Designing a nanobody against a thioredoxin-like ferredoxin

The target is a thioredoxin-like [2Fe-2S] ferredoxin from Bacteroidales: MEKKVTVKVCTGTLCYLMGGADLQLLPERIPAEIMAQVDFKGSTCSGYCNDPANGRAPFADVNGKCISEATIQKVLIAIKDELGGAYHGS

The starting nanobody, numbered sequentially along its chain, is: QVQLQESGGGLVQAGGSLRLSCAASRSISSFNAMNWYRQPPGMQRELVATIFKDGDTIYADSVKGRFTISRDRARNTVYLQMNSLKPEDTGVYYCNAGLFDFRRGIDEEYWGQGTQVTVSS

All structures and outcomes here are computed, not measured, and real binding may differ.

How would you rate the nanobody mutation F52N: does it help, hurt or do neither? It is predicted to hurt badly. In our template, the best design so far, F52 of CDR2 lies against the target's helical residues Q73, L76, I77 and K80. With asparagine, no reliable binding arrangement emerges, probably because a small polar group cannot cover that largely greasy surface.

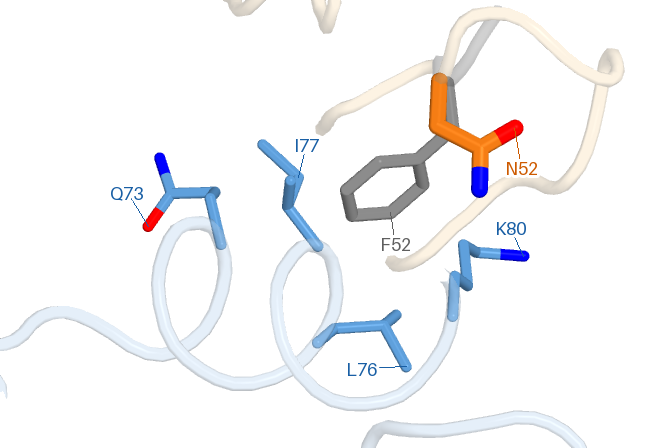
F52N overlaid on the template's pose by target Q73, L76, I77 and K80, with the old side chain gray, the new one orange and target residues blue. In every panel, a dashed line is a polar contact in that particular model; the description keeps to bonds found in a majority of the models.

Is the I58E variant better than the template, worse or the same? Much worse, the model says. I58 in CDR2 only grazes target R29, I30, I72, Q73 and L76, yet glutamate leaves the docking uncertain. A charge may be unwelcome beside this partly hydrophobic patch.

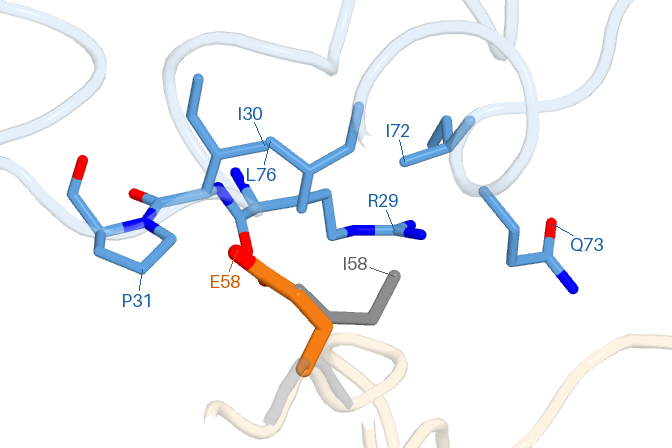
I58E overlaid on the template's pose, near target R29, I72 and L76.

What would you expect N32Y to do to binding strength? Probably weaken it sharply. N32 in CDR1 rests against target I77, and the tyrosine variant cannot be placed with confidence. Its ring may need more room than the site offers.

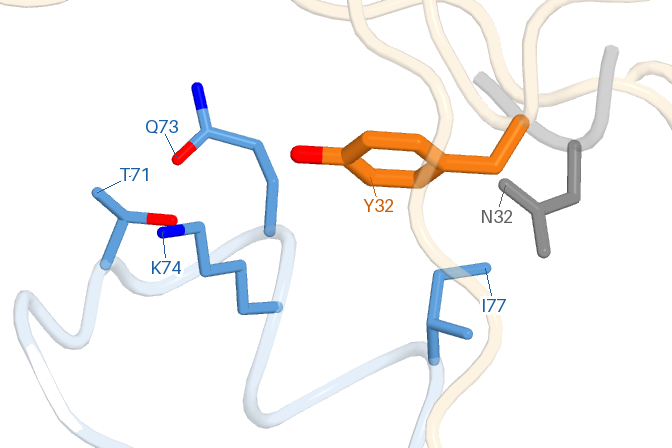
N32Y beside target Q73, K74 and I77.

If we make T50V/F100Q/D101V, do we lose affinity? Yes, predicted affinity falls steeply, and no dependable complex appears. In the template, T50 of CDR2 meets target Q73, while in CDR3, F100 covers target I67, K74 and I77, and D101 sits near the like-charged target D81. Losing the ring is a plausible cause, but the mutations are not separated.

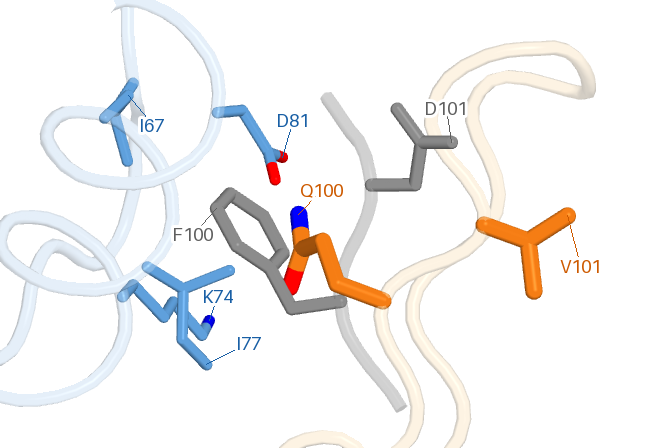
F100Q and D101V overlaid on the template's pose, with target I67, K74, I77 and D81.

Does D56R bind less well than the template? Yes, far less well in the prediction, with no clear docking. D56 in CDR2 touches target P31, forms a salt bridge with target K80 and hydrogen-bonds to target Y87. Reversing its charge likely turns attraction to the lysine into repulsion.

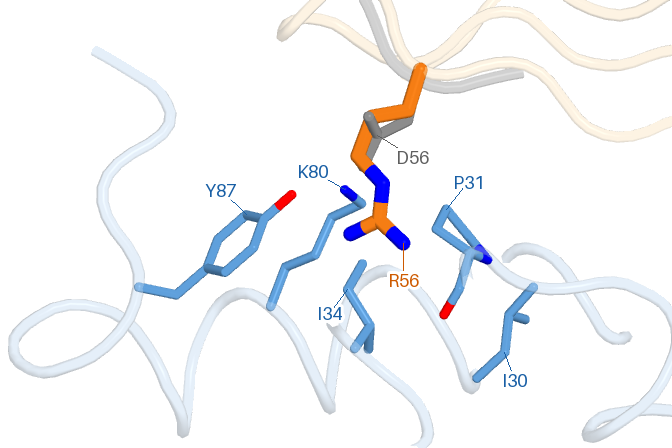
D56R overlaid on the template's pose, near target P31, K80 and Y87.

Does F52L/D54E/I58V help, hurt or make no difference? It is expected to hurt. These CDR2 mutations shrink the side chain over the target helix, lengthen an acid that pairs with target K80, and trim the lightly engaged I58. Each is conservative, yet together they leave the binding position uncertain, and we cannot blame any one.

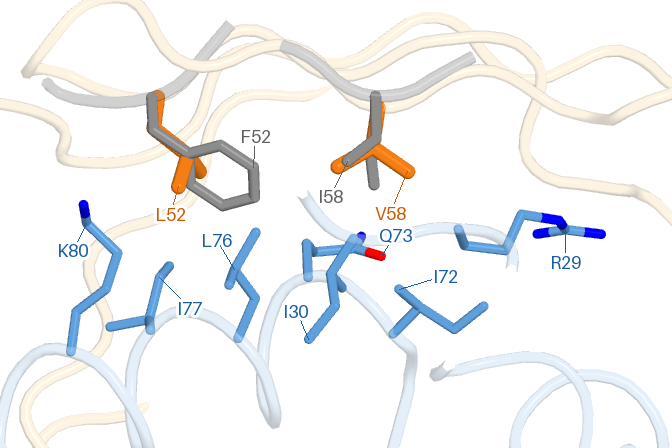
F52L and I58V with target I72, Q73, L76, I77 and K80.

Is F102V better, worse or the same? Better, by prediction, and it becomes the template. F102 in CDR3 lay against target K65 and A78. Valine keeps K65 and exchanges A78 for I67 on the target's strand, while binder R103 now nestles against target E82. A compact hydrophobic group may let the loop settle more comfortably.

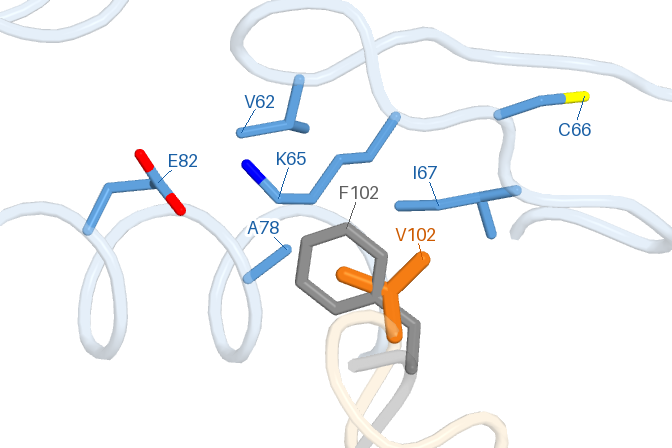
F102V among target K65, I67, A78 and E82.

What might T50K/F52L/F100W do to binding? Probably weaken it greatly, as the model finds no trustworthy fit. A long, charged side chain arrives beside target Q73, the ring over target L76 and I77 disappears, and the ring against target I67 and K74 grows. Any of these could disturb the interface.

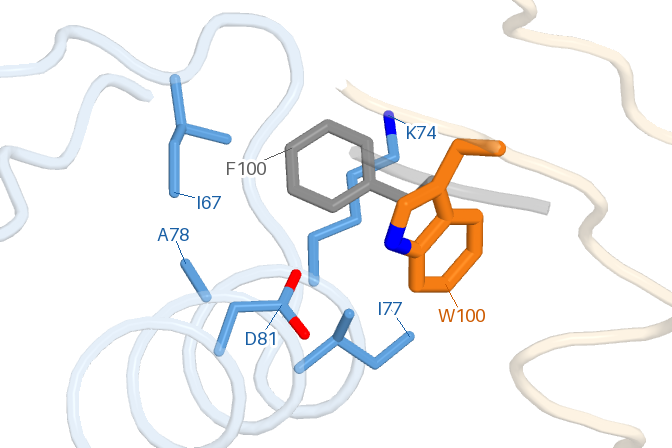
F100W overlaid on the template's pose, by target I67, K74 and I77.

Do we lose affinity with N32D/A33R/D56S? Yes, the computed loss is large, and the docking becomes unreliable. In CDR1, N32 contacts target I77 and A33 just brushes it, so both new charges would lie near a hydrophobic side chain. Serine also gives up D56's salt bridge to target K80. Either could contribute.

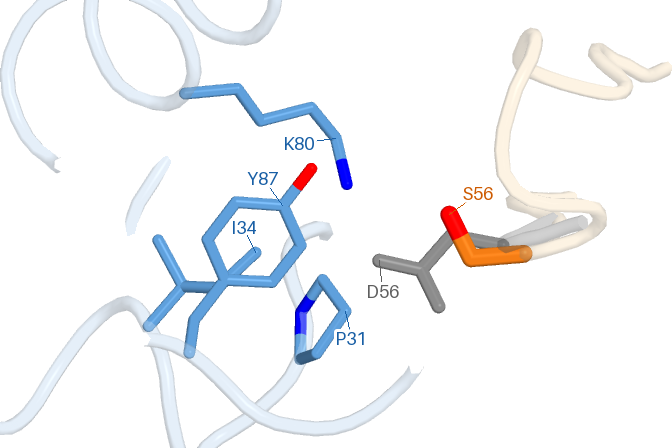
D56S overlaid on the template's pose, near target K80 and Y87.

Does T50S/G98L/L99R bind less well than the template? No, it is predicted to bind better, and we carry all three mutations forward. G98 in CDR3 had no lasting contact, whereas leucine lies against target K74 and I77. Serine touches target Q73 more lightly than threonine did, and position 99 has no steady partner before or after. The added hydrophobic contact is the likeliest explanation, though it is not tested alone.

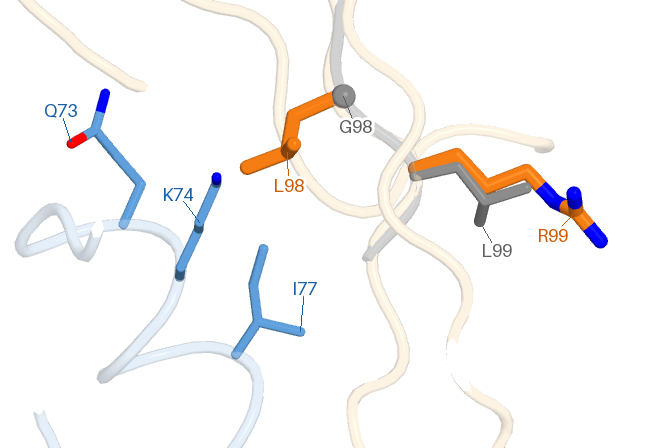
G98L and L99R with target Q73, K74 and I77.

How would you rate D54F/Y59F/L98Y? It is predicted to hurt severely, leaving no credible arrangement. In this template, D54 pairs with target K80 and hydrogen-bonds to target Y87, and phenylalanine can do neither. Tyrosine at 98 might also crowd target K74 and I77, while Y59 in CDR2 only skimmed target R29.

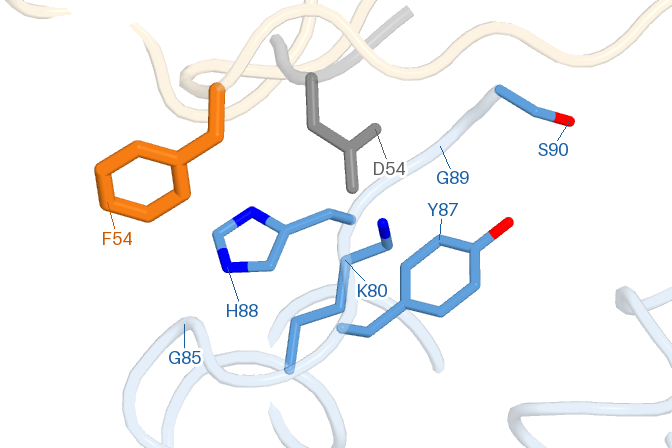
D54F near target K80, Y87 and H88.

Is F52T/F100L/V102S better than the template, worse or the same? Far worse, in the model, which cannot settle on a complex. F52 and F100 both cover target I77, and V102 meets target K65 and I67. Shrinking all three presumably strips away too much hydrophobic surface.

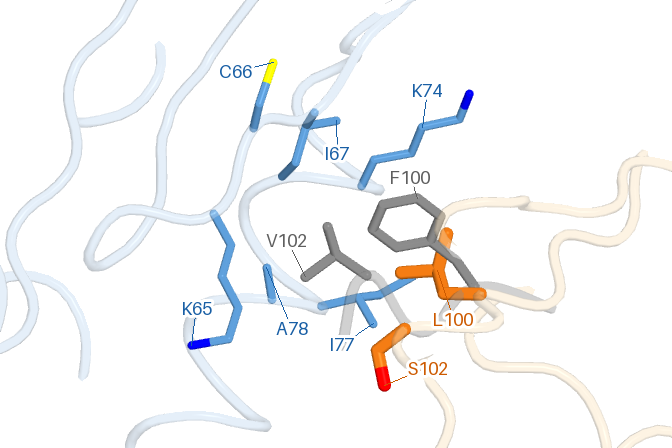
F100L and V102S overlaid on the template's pose, with target K65, I67, K74 and I77.

What would you expect from N35S/F52R/D107E? Probably much weaker binding, with the docking left in doubt. N35 in CDR1 hydrogen-bonds to target Q73, and D107 in CDR3 forms a salt bridge with target K74. Changing their reach may strain both links, but arginine at 52, near target L76 and the positive K80, could explain the loss by itself.

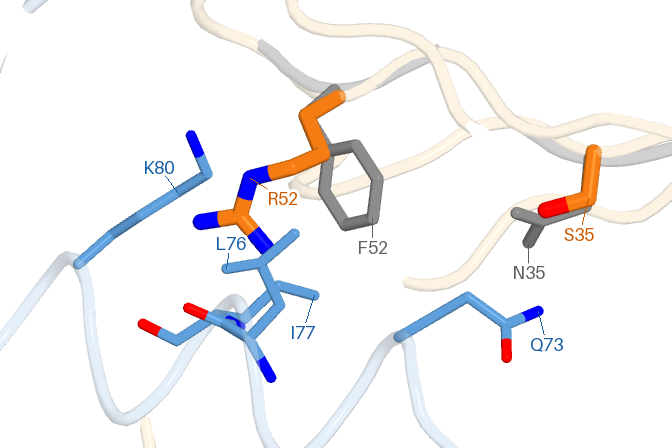
F52R and N35S overlaid on the template's pose, by target Q73, L76, I77 and K80.

If we make D54I, do we lose affinity? Yes, predicted affinity falls. Isoleucine only grazes target K80, giving up the salt bridge and the hydrogen bond to target Y87. Elsewhere, binder S50 gains a hydrogen bond to target Q73, and binder R103 loses contact with target D81. This lone mutation suggests that the aspartate's polar interactions matter.

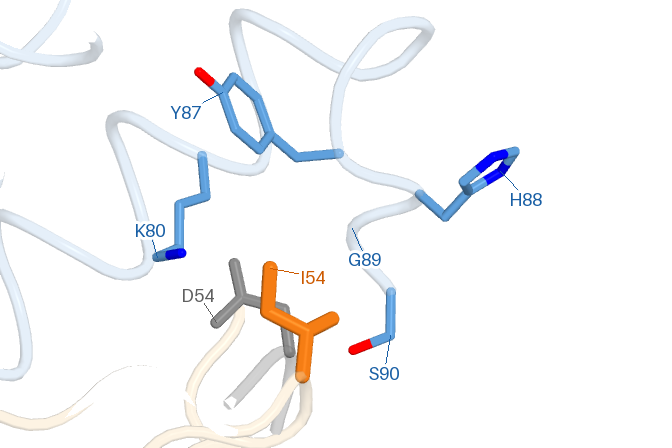
D54I beside target K80 and Y87.

Does D101S bind less well? No, it is predicted to bind about as well, and the template stays. Serine removes the like-charge pairing with target D81, but binder D61 comes near the similarly negative target E28, and binder R103 loses contact with target K65. These changes may cancel, or the repulsion may have cost little.

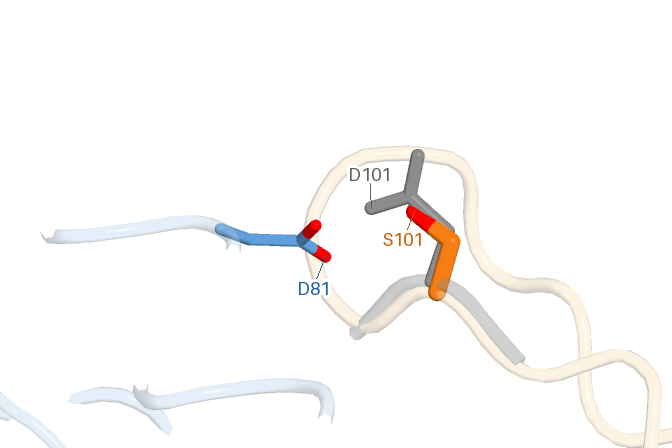
D101S next to target D81.

Does F52S help, hurt or do neither? It is expected to hurt a great deal, and the model loses confidence in the complex. Serine would leave target Q73, L76, I77 and K80 largely uncovered, which echoes asparagine and suggests a need for a broad, nonpolar side chain.

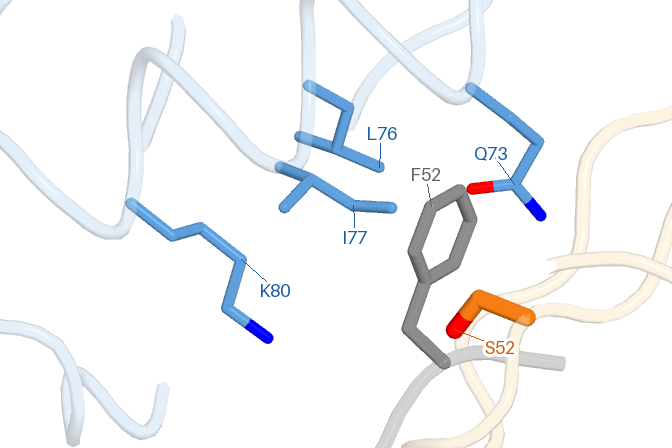
F52S overlaid on the template's pose, with target Q73, L76, I77 and K80.

Is F52L/L98G/D107S better, worse or the same? Worse, by prediction. Leucine at 52 keeps target L76 and I77 but lets go of Q73 and K80. Glycine surrenders L98's contacts, and serine drops the salt bridge to target K74. Binder F100 also slips off target I67 and I77, and binder I58's closer contact with target Q73 apparently cannot compensate.

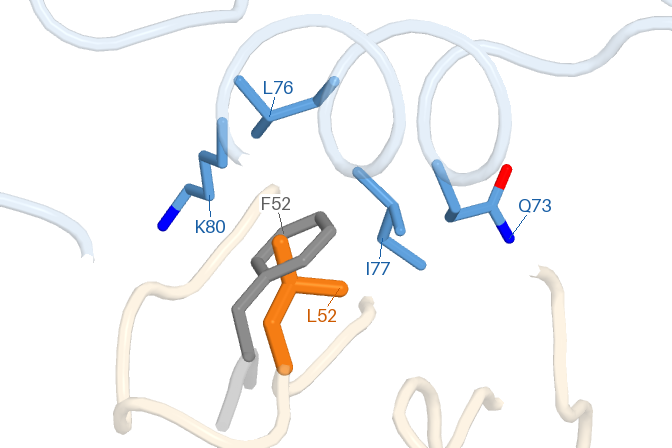
F52L against target Q73, L76, I77 and K80.

What might S50T/K53R/I58E do to binding strength? Probably weaken it. Threonine gains a hydrogen bond to target Q73, and binder L98 now reaches that glutamine too, but the framework's Y37 loses its hydrogen bond to it and L47 its contact. Position 53 in CDR2 stays unengaged, and E58 gives up isoleucine's light contacts. Glutamate is the natural suspect given its earlier showing, although here the complex still forms in the model.

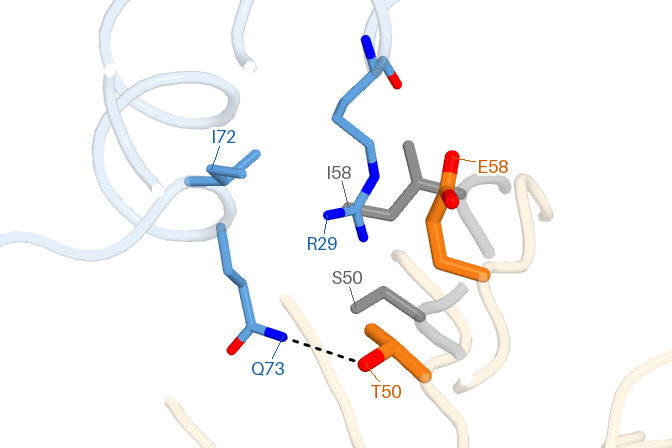
I58E and S50T near target R29, I72 and Q73.

The best design overall carries T50S/G98L/L99R/F102V. It is predicted to bind far better than the start, with moderate confidence in the modelled interface. Its sequence is: QVQLQESGGGLVQAGGSLRLSCAASRSISSFNAMNWYRQPPGMQRELVASIFKDGDTIYADSVKGRFTISRDRARNTVYLQMNSLKPEDTGVYYCNALRFDVRRGIDEEYWGQGTQVTVSS

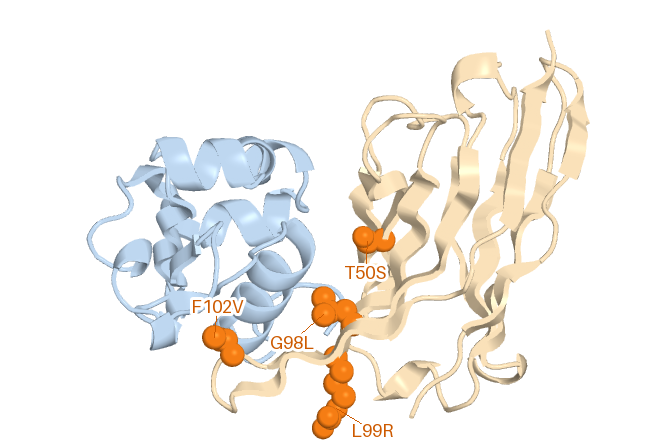
The whole final complex, with the target pale blue, the nanobody pale orange and the side chains that differ from the start as orange spheres.

So what does this target want? The predictions favor hydrophobic cover of its helix around L76 and I77, extending to I67 on its strand. On the binder, that means phenylalanine at 52 and a compact valine at 102. Phenylalanine at 100 and leucine at 98 also look useful, though neither is tested alone.

Around this core, the predictions favor binder aspartates at 54 and 56 facing target K80. The best design also pairs D107 with target K74 and holds target Q73 through N35, Y37 and L47. Binder position 101 accepts either aspartate or serine. The models argue against small or polar side chains at 52, tyrosine at 32, glutamate at 58, and trading the acids near target K80 for greasy or positive groups.